The target was an HD domain protein from Streptococcus. Its binding site was a largely helical surface, with hydrophobic side chains along the middle and an acidic cluster at one end.

Target sequence: MISKSNLDTLSKERKQFFQRWDQIDVEVRQVKRFEEAIDDLYGNAVFSLSQIENLPMNRMDAYDFDDILFSVQRNHHLLSLDIEDQRIELKKEEKAIEERLQNLQREYNQALDEEDRMN

The starting design was a 64-residue minibinder with two helices joined by a loop.

Starting sequence: MSEKSKRDKKRKKRIFELILSTFELLSKALYKVIKSKGGKKIGKEFIKEFEKDEKSISSIMKKI

The two are predicted to dock like this:
Amino acid sequence: MISKSNLDTLSKERKQFFQRWDQIDVEVRQVKRFEEAIDDLYGNAVFSLSQIENLPMNRMDAYDFDDILFSVQRNHHLLSLDIEDQRIELKKEEKAIEERLQNLQREYNQALDEEDRMN
Amino acid sequence: MSEKSKRDKKRKKRIFELILSTFELLSKALYKVIKSKGGKKIGKEFIKEFEKDEKSISSIMKKI
Repeated sequence: MISKSNLDTLSKERKQFFQRWDQIDVEVRQVKRFEEAIDDLYGNAVFSLSQIENLPMNRMDAYDFDDILFSVQRNHHLLSLDIEDQRIELKKEEKAIEERLQNLQREYNQALDEEDRMN
Repeated sequence: MSEKSKRDKKRKKRIFELILSTFELLSKALYKVIKSKGGKKIGKEFIKEFEKDEKSISSIMKKI
């Protein structure tokens, strides 16, 4: 019963990859929503800090505000890199699952054909 | 724990630390504005946006 055991194994593996494939779609949408919220946050932060530049302030405070603004923009950049890295990893996993599902379908069809020939 | 799970946890930690750093920086700026002459109105609007953004991000952070 090697052919039947192989079919059961292939079917189970295919189901597991379909489930992960569906979950990746959810995760991609979550990453997109998070990126939008981050971009809104930093857009508002930079705008608020820019309004402060119009206030009279001593040289020490002006220097500190410039440093804060730079650091906020740097944090936004680093967050954007982490978000893009997550997106790229999800896209790579999606492609790998698509290829594996195609291979599993071929293997399943070959196992079916072999079982039919043995009759 | 899988290698993917370790990378995801490390990324979440970096993201959390960057967001915390940003709110600390904004709090520092707010403190200086409130103490400055003429900064009271801008400070109030700053607080309003700060609280809205914190609530929005906190909700999203719970989902990841």

All structures and binding effects were predicted from modelled interfaces, not measured. Each trial modified the reference, the best design up to that point. Substituted residues belong to the binder, and their contact partners to the target.

## Trial 1

In the first helix, p.Leu18Tyr + p.Ala29Met replaced a leucine touching target Asn75, Leu78 and Leu79 and an alanine touching Phe65 and Ile68. Affinity was estimated to be lower than that of the reference. Tyr18 lost Asn75, while Met29 additionally reached Leu49 and Ile52. Either larger side chain may have fitted poorly.

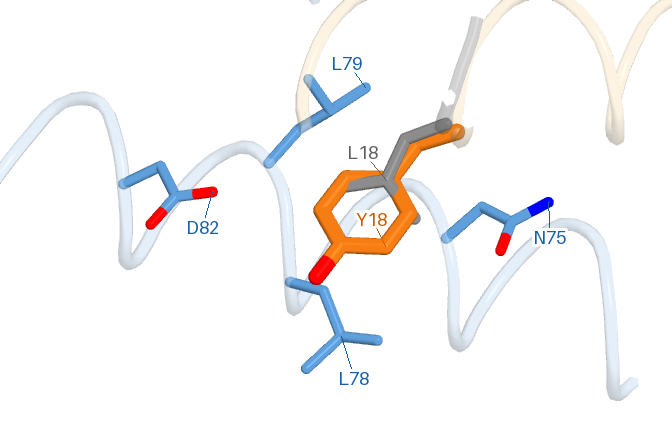
Close-up of p.Leu18Tyr with target Asn75, Leu78, Leu79 and Asp82 (old side chain gray, new orange, target blue). Throughout, dashed lines are the polar contacts of just the one model drawn; the text goes by what most predictions agree on, which may be fewer bonds.

## Trial 2

The substitution p.Ser36Leu changed a loop serine that only grazed target Leu55. It boosted predicted binding, and the variant became the reference. Leu36 lay against Leu55, Met57, Asp61 and Phe65, probably burying a mostly hydrophobic patch that serine had left exposed.

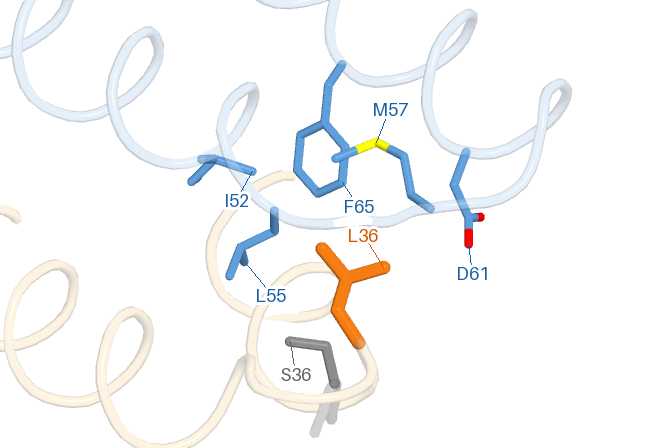
Close-up of p.Ser36Leu with target Ile52, Leu55, Met57, Asp61 and Phe65.

## Trial 3

Before p.Leu26Met + p.Ile60Leu, Leu26 touched target Ala45 and Leu49, and Ile60, in the second helix, touched Phe34, Ala37, Ile38 and Leu41. The pair made for an essentially unchanged binder in the model. Met26 kept the same partners and Leu60 shifted to Arg33 and Phe34, so similar hydrophobic side chains apparently sufficed.

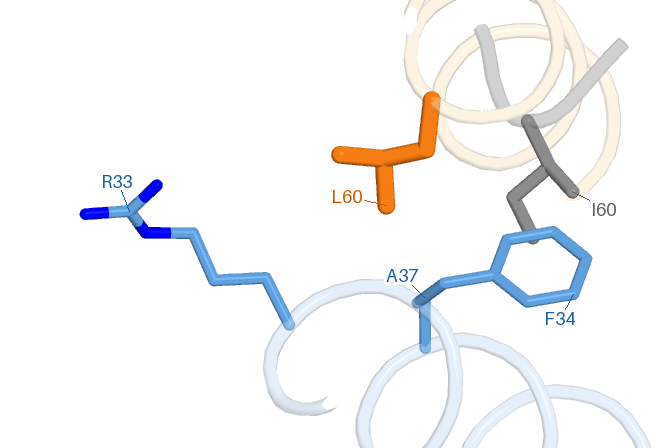
Close-up of p.Ile60Leu with target Arg33, Phe34 and Ala37, the old binder superposed on the new pose.

## Trial 4

In the second helix, p.Asp53Glu lengthened a residue that touched target Leu41 and hydrogen-bonded to Asn44. Modelled binding moved neither up nor down appreciably. Glu53 preserved both interactions, plausibly because it offered the same carboxylate.

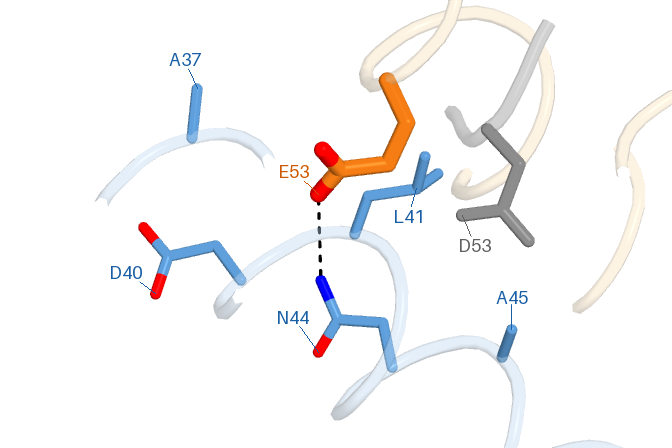
Close-up of p.Asp53Glu with target Ala37, Asp40, Leu41, Asn44 and Ala45.

## Trial 5

With p.Leu18Ala + p.Asp53Asn, the residues altered were those contacting target Asn75, Leu78 and Leu79, and Leu41 and Asn44, respectively. The computed effect was about neutral. Ala18 retained only Leu79 and Asn53 only Leu41, suggesting that neither leucine's bulk nor that hydrogen bond was essential.

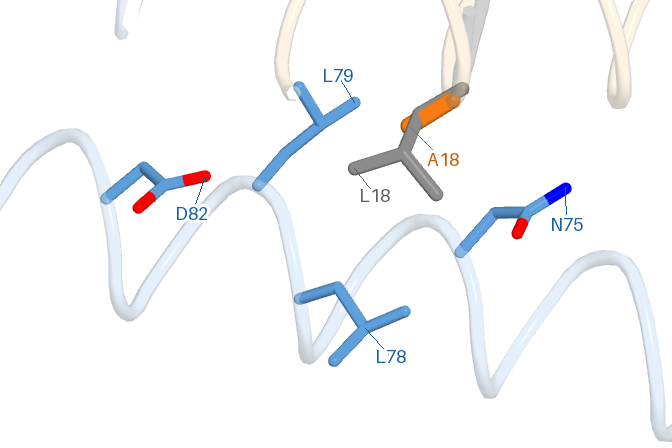
Close-up of p.Leu18Ala with target Asn75, Leu78, Leu79 and Asp82.

## Trial 6

The substitution p.Ala29Val enlarged a residue resting on target Ile68. It was predicted to be roughly binding-neutral. Val29 added Leu49 and Phe65, but binder Leu26 and Phe46 both lost Leu49, so packing may merely have been redistributed.

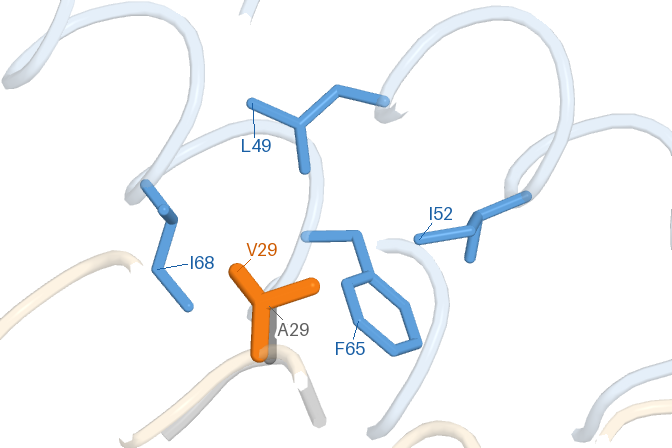
Close-up of p.Ala29Val with target Leu49, Ile52, Phe65 and Ile68.

## Trial 7

In p.Arg11Leu + p.Gly38Tyr, the original arginine touched target Asp82 and Gln86 and formed a salt bridge with Glu89, while the loop glycine skimmed Leu55. Estimated affinity fell far below that of the reference. Leu11 kept the packing without the salt bridge, and Tyr38 found no stable partner. Lost charge pairing, a loop strained without its flexible glycine, or both could have been responsible.

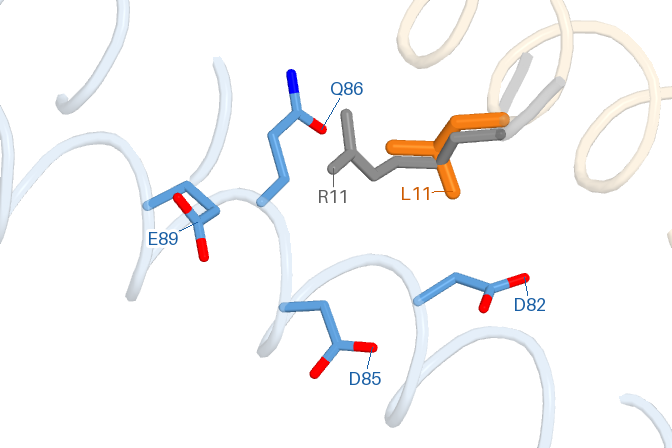
Close-up of p.Arg11Leu with target Asp82, Asp85, Gln86 and Glu89.

## Trial 8

In the second helix, p.Ile47Thr + p.Glu49Gln replaced an isoleucine without persistent target contact and a glutamate hydrogen-bonded to Asn44. The pair strengthened predicted binding and was carried forward in the new reference. Thr47 remained off the interface, Gln49 rested against Asn44, and binder Ile42 gained Gln51, while binder Asp53 lost its hydrogen bond to Asn44. These contacts did not clearly explain the gain, and neither substitution was tested alone.

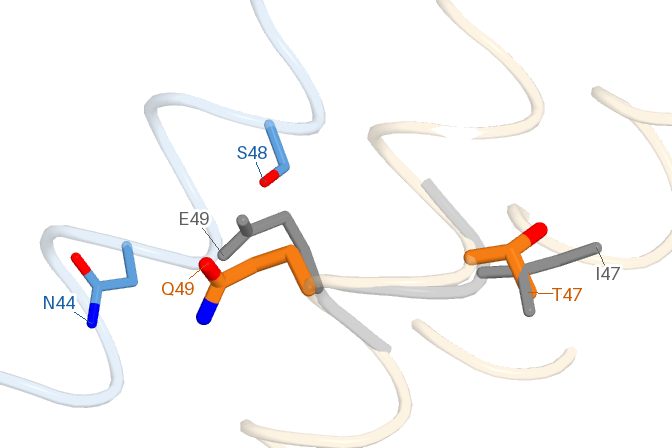
Close-up of p.Ile47Thr + p.Glu49Gln with target Asn44 and Ser48.

## Trial 9

The substitution p.Phe46Glu exchanged a second-helix ring lying on target Ser48, Leu49 and Ile52 for a carboxylate. It made for a much worse binder in the model. Glu46 only brushed Ile52 and Leu55, and binder Ile42 lost Gln51 and Ile52. A charged group was probably ill suited to this hydrophobic patch.

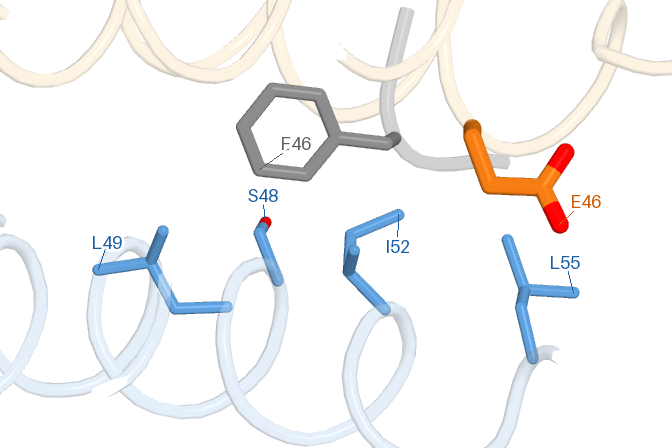
Close-up of p.Phe46Glu with target Ser48, Leu49, Ile52 and Leu55.

## Trial 10

The aspartate replaced in p.Asp53Thr now touched only target Leu41. Modelled binding moved downward. Thr53 kept that contact, leaving no obvious local cause. Since glutamate and asparagine had been tolerated earlier, threonine's β-branch may have suited the helix less well.

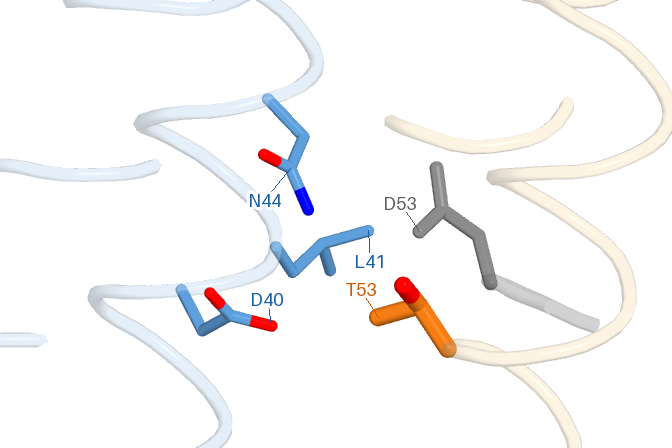
Close-up of p.Asp53Thr with target Asp40, Leu41 and Asn44, the old binder superposed on the new pose.

## Trial 11

In p.Phe46Tyr, a hydroxyl was added to the ring contacting target Ser48, Leu49 and Ile52. The computed effect was close to neutral. Tyr46 kept all these partners, consistent with the ring supplying the useful packing.

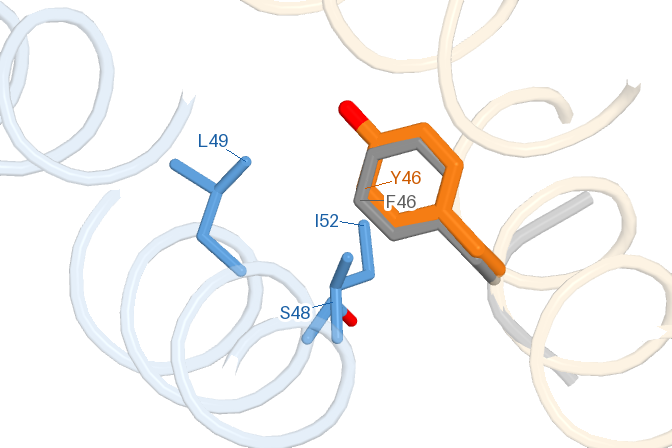
Close-up of p.Phe46Tyr with target Ser48, Leu49 and Ile52.

## Trial 12

The substitution p.Lys28Leu removed the charge from a first-helix residue touching target Ile68. It neither helped nor hindered predicted binding noticeably. Leu28 also touched Ile68, a contact that presumably needed only aliphatic carbons.

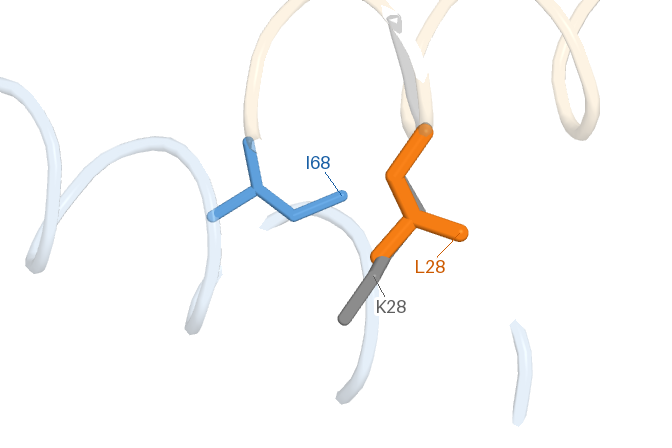
Close-up of p.Lys28Leu with target Ile68.

## Trial 13

Before p.Ile57Met + p.Ile60Gln, Ile57 touched target Leu41, and Ile60 touched Phe34, Ala37, Ile38 and Leu41. Affinity was estimated to be close to that of the reference. Gln60 kept only Phe34 and Ala37, but Met57 spread across Ala37, Ile38 and Leu41, possibly compensating.

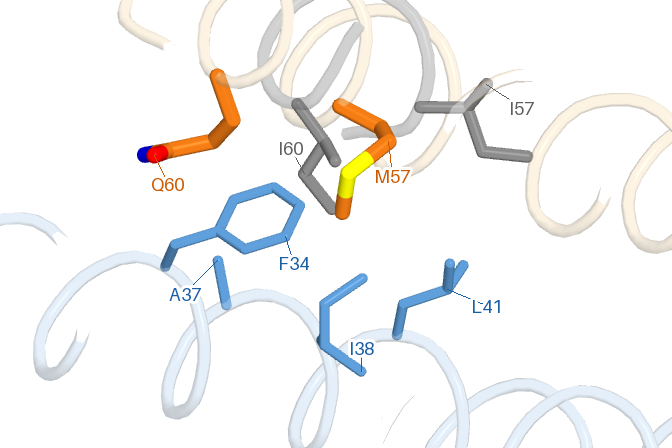
Close-up of p.Ile57Met + p.Ile60Gln with target Phe34, Ala37, Ile38 and Leu41.

## Trial 14

The substitution p.Ile60Phe put a ring where isoleucine had met target Phe34, Ala37, Ile38 and Leu41. It left predicted binding much as it was. Phe60 contacted Arg33, Phe34 and Ala37, suggesting that this edge of the site accommodated varied shapes.

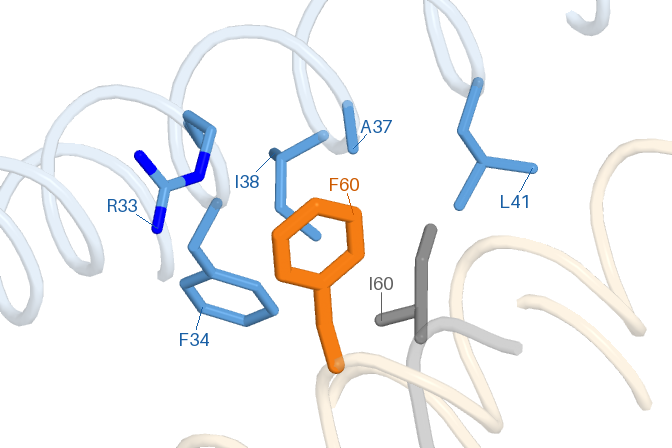
Close-up of p.Ile60Phe with target Arg33, Phe34, Ala37, Ile38 and Leu41.

## Trial 15

In p.Leu26Val, the side chain touching target Ala45 and Leu49 was shortened. The result was a comparable binder in the model. Val26 made no lasting contact, but binder Phe46 gained Ala45 and binder Phe50 gained Leu41, perhaps offsetting the loss.

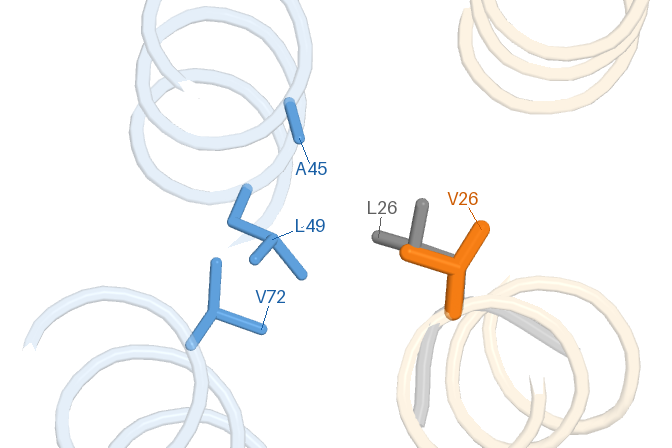
Close-up of p.Leu26Val with target Ala45, Leu49 and Val72.

## Trial 16

The substitution p.Ile15Val trimmed a first-helix residue contacting target Phe34, Leu79 and Asp82. Modelled binding stayed about level. Val15 lost Asp82 but kept the hydrophobic partners, which probably mattered more.

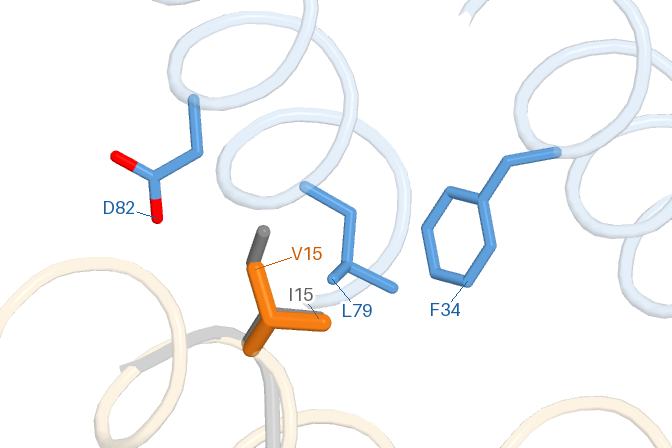
Close-up of p.Ile15Val with target Phe34, Leu79 and Asp82.

## Trial 17

With p.Lys28Glu + p.Phe46Met, the charge beside target Ile68 was reversed and the ring on Ser48, Leu49 and Ile52 was replaced. The computed effect was approximately neutral. Glu28 still touched Ile68, and Met46 retained Ser48 and Ile52. Position 46 thus appeared to need nonpolar bulk, though not necessarily a ring.

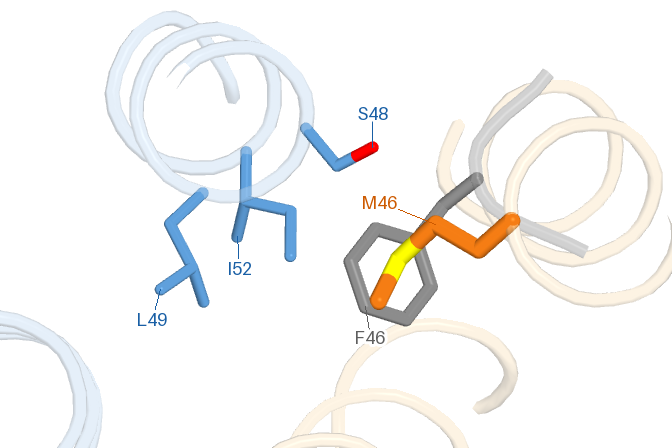
Close-up of p.Phe46Met with target Ser48, Leu49 and Ile52.

## Trial 18

In p.Arg7Lys + p.Leu26Trp, the original arginine formed a salt bridge with target Glu89, and the leucine touched Ala45 and Leu49. The pair hindered predicted binding. Lys7 scarcely reached Glu89, and Trp26 lay on Asn44 and Ala45, away from Leu49. The lost salt bridge, an oversized indole, or both may have contributed.

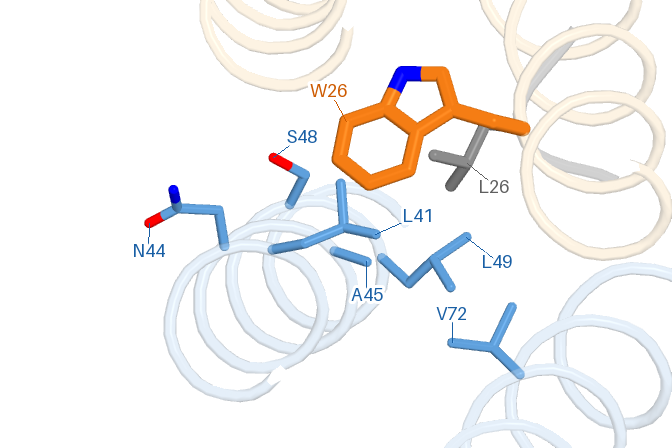
Close-up of p.Leu26Trp with target Leu41, Asn44, Ala45, Ser48, Leu49 and Val72.

## Final design and target preferences

The best design, from trial 8, carried p.Ser36Leu + p.Ile47Thr + p.Glu49Gln. It was predicted to bind better than the starting design, with a confidently modelled interface.

Final sequence: MSEKSKRDKKRKKRIFELILSTFELLSKALYKVIKLKGGKKIGKEFTKQFEKDEKSISSIMKKI

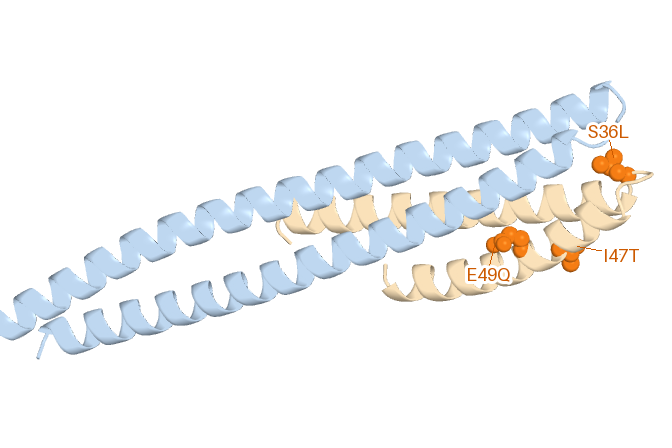
The final complex, with the target pale blue, the binder pale orange and side chains differing from the start as orange spheres.

The predictions favored leucine at binder position 36, covering target Leu55, Met57 and Phe65, and a large, mostly nonpolar residue at 46, against Ser48 and Ile52. They also favored Thr47 with Gln49, as a pair. Binder Arg7, Arg11 and Arg14 complemented the target's acidic cluster of Asp82, Asp85 and Glu89, although their individual value was not isolated. Binder Ile19, Leu25 and Ile42 supplied further hydrophobic packing, and Ser21 and Thr22 hydrogen-bonded to target Asn75, but none of these was varied.

Binder positions 28 and 60 tolerated diverse side chains, and 15, 18 and 26 tolerated smaller ones. The predictions argued against glutamate at 46 and threonine at 53. Less certainly, because the substitutions came in pairs, they discouraged replacing Arg7 or Arg11, introducing large aromatics at 18, 26 or 38, and placing methionine at 29.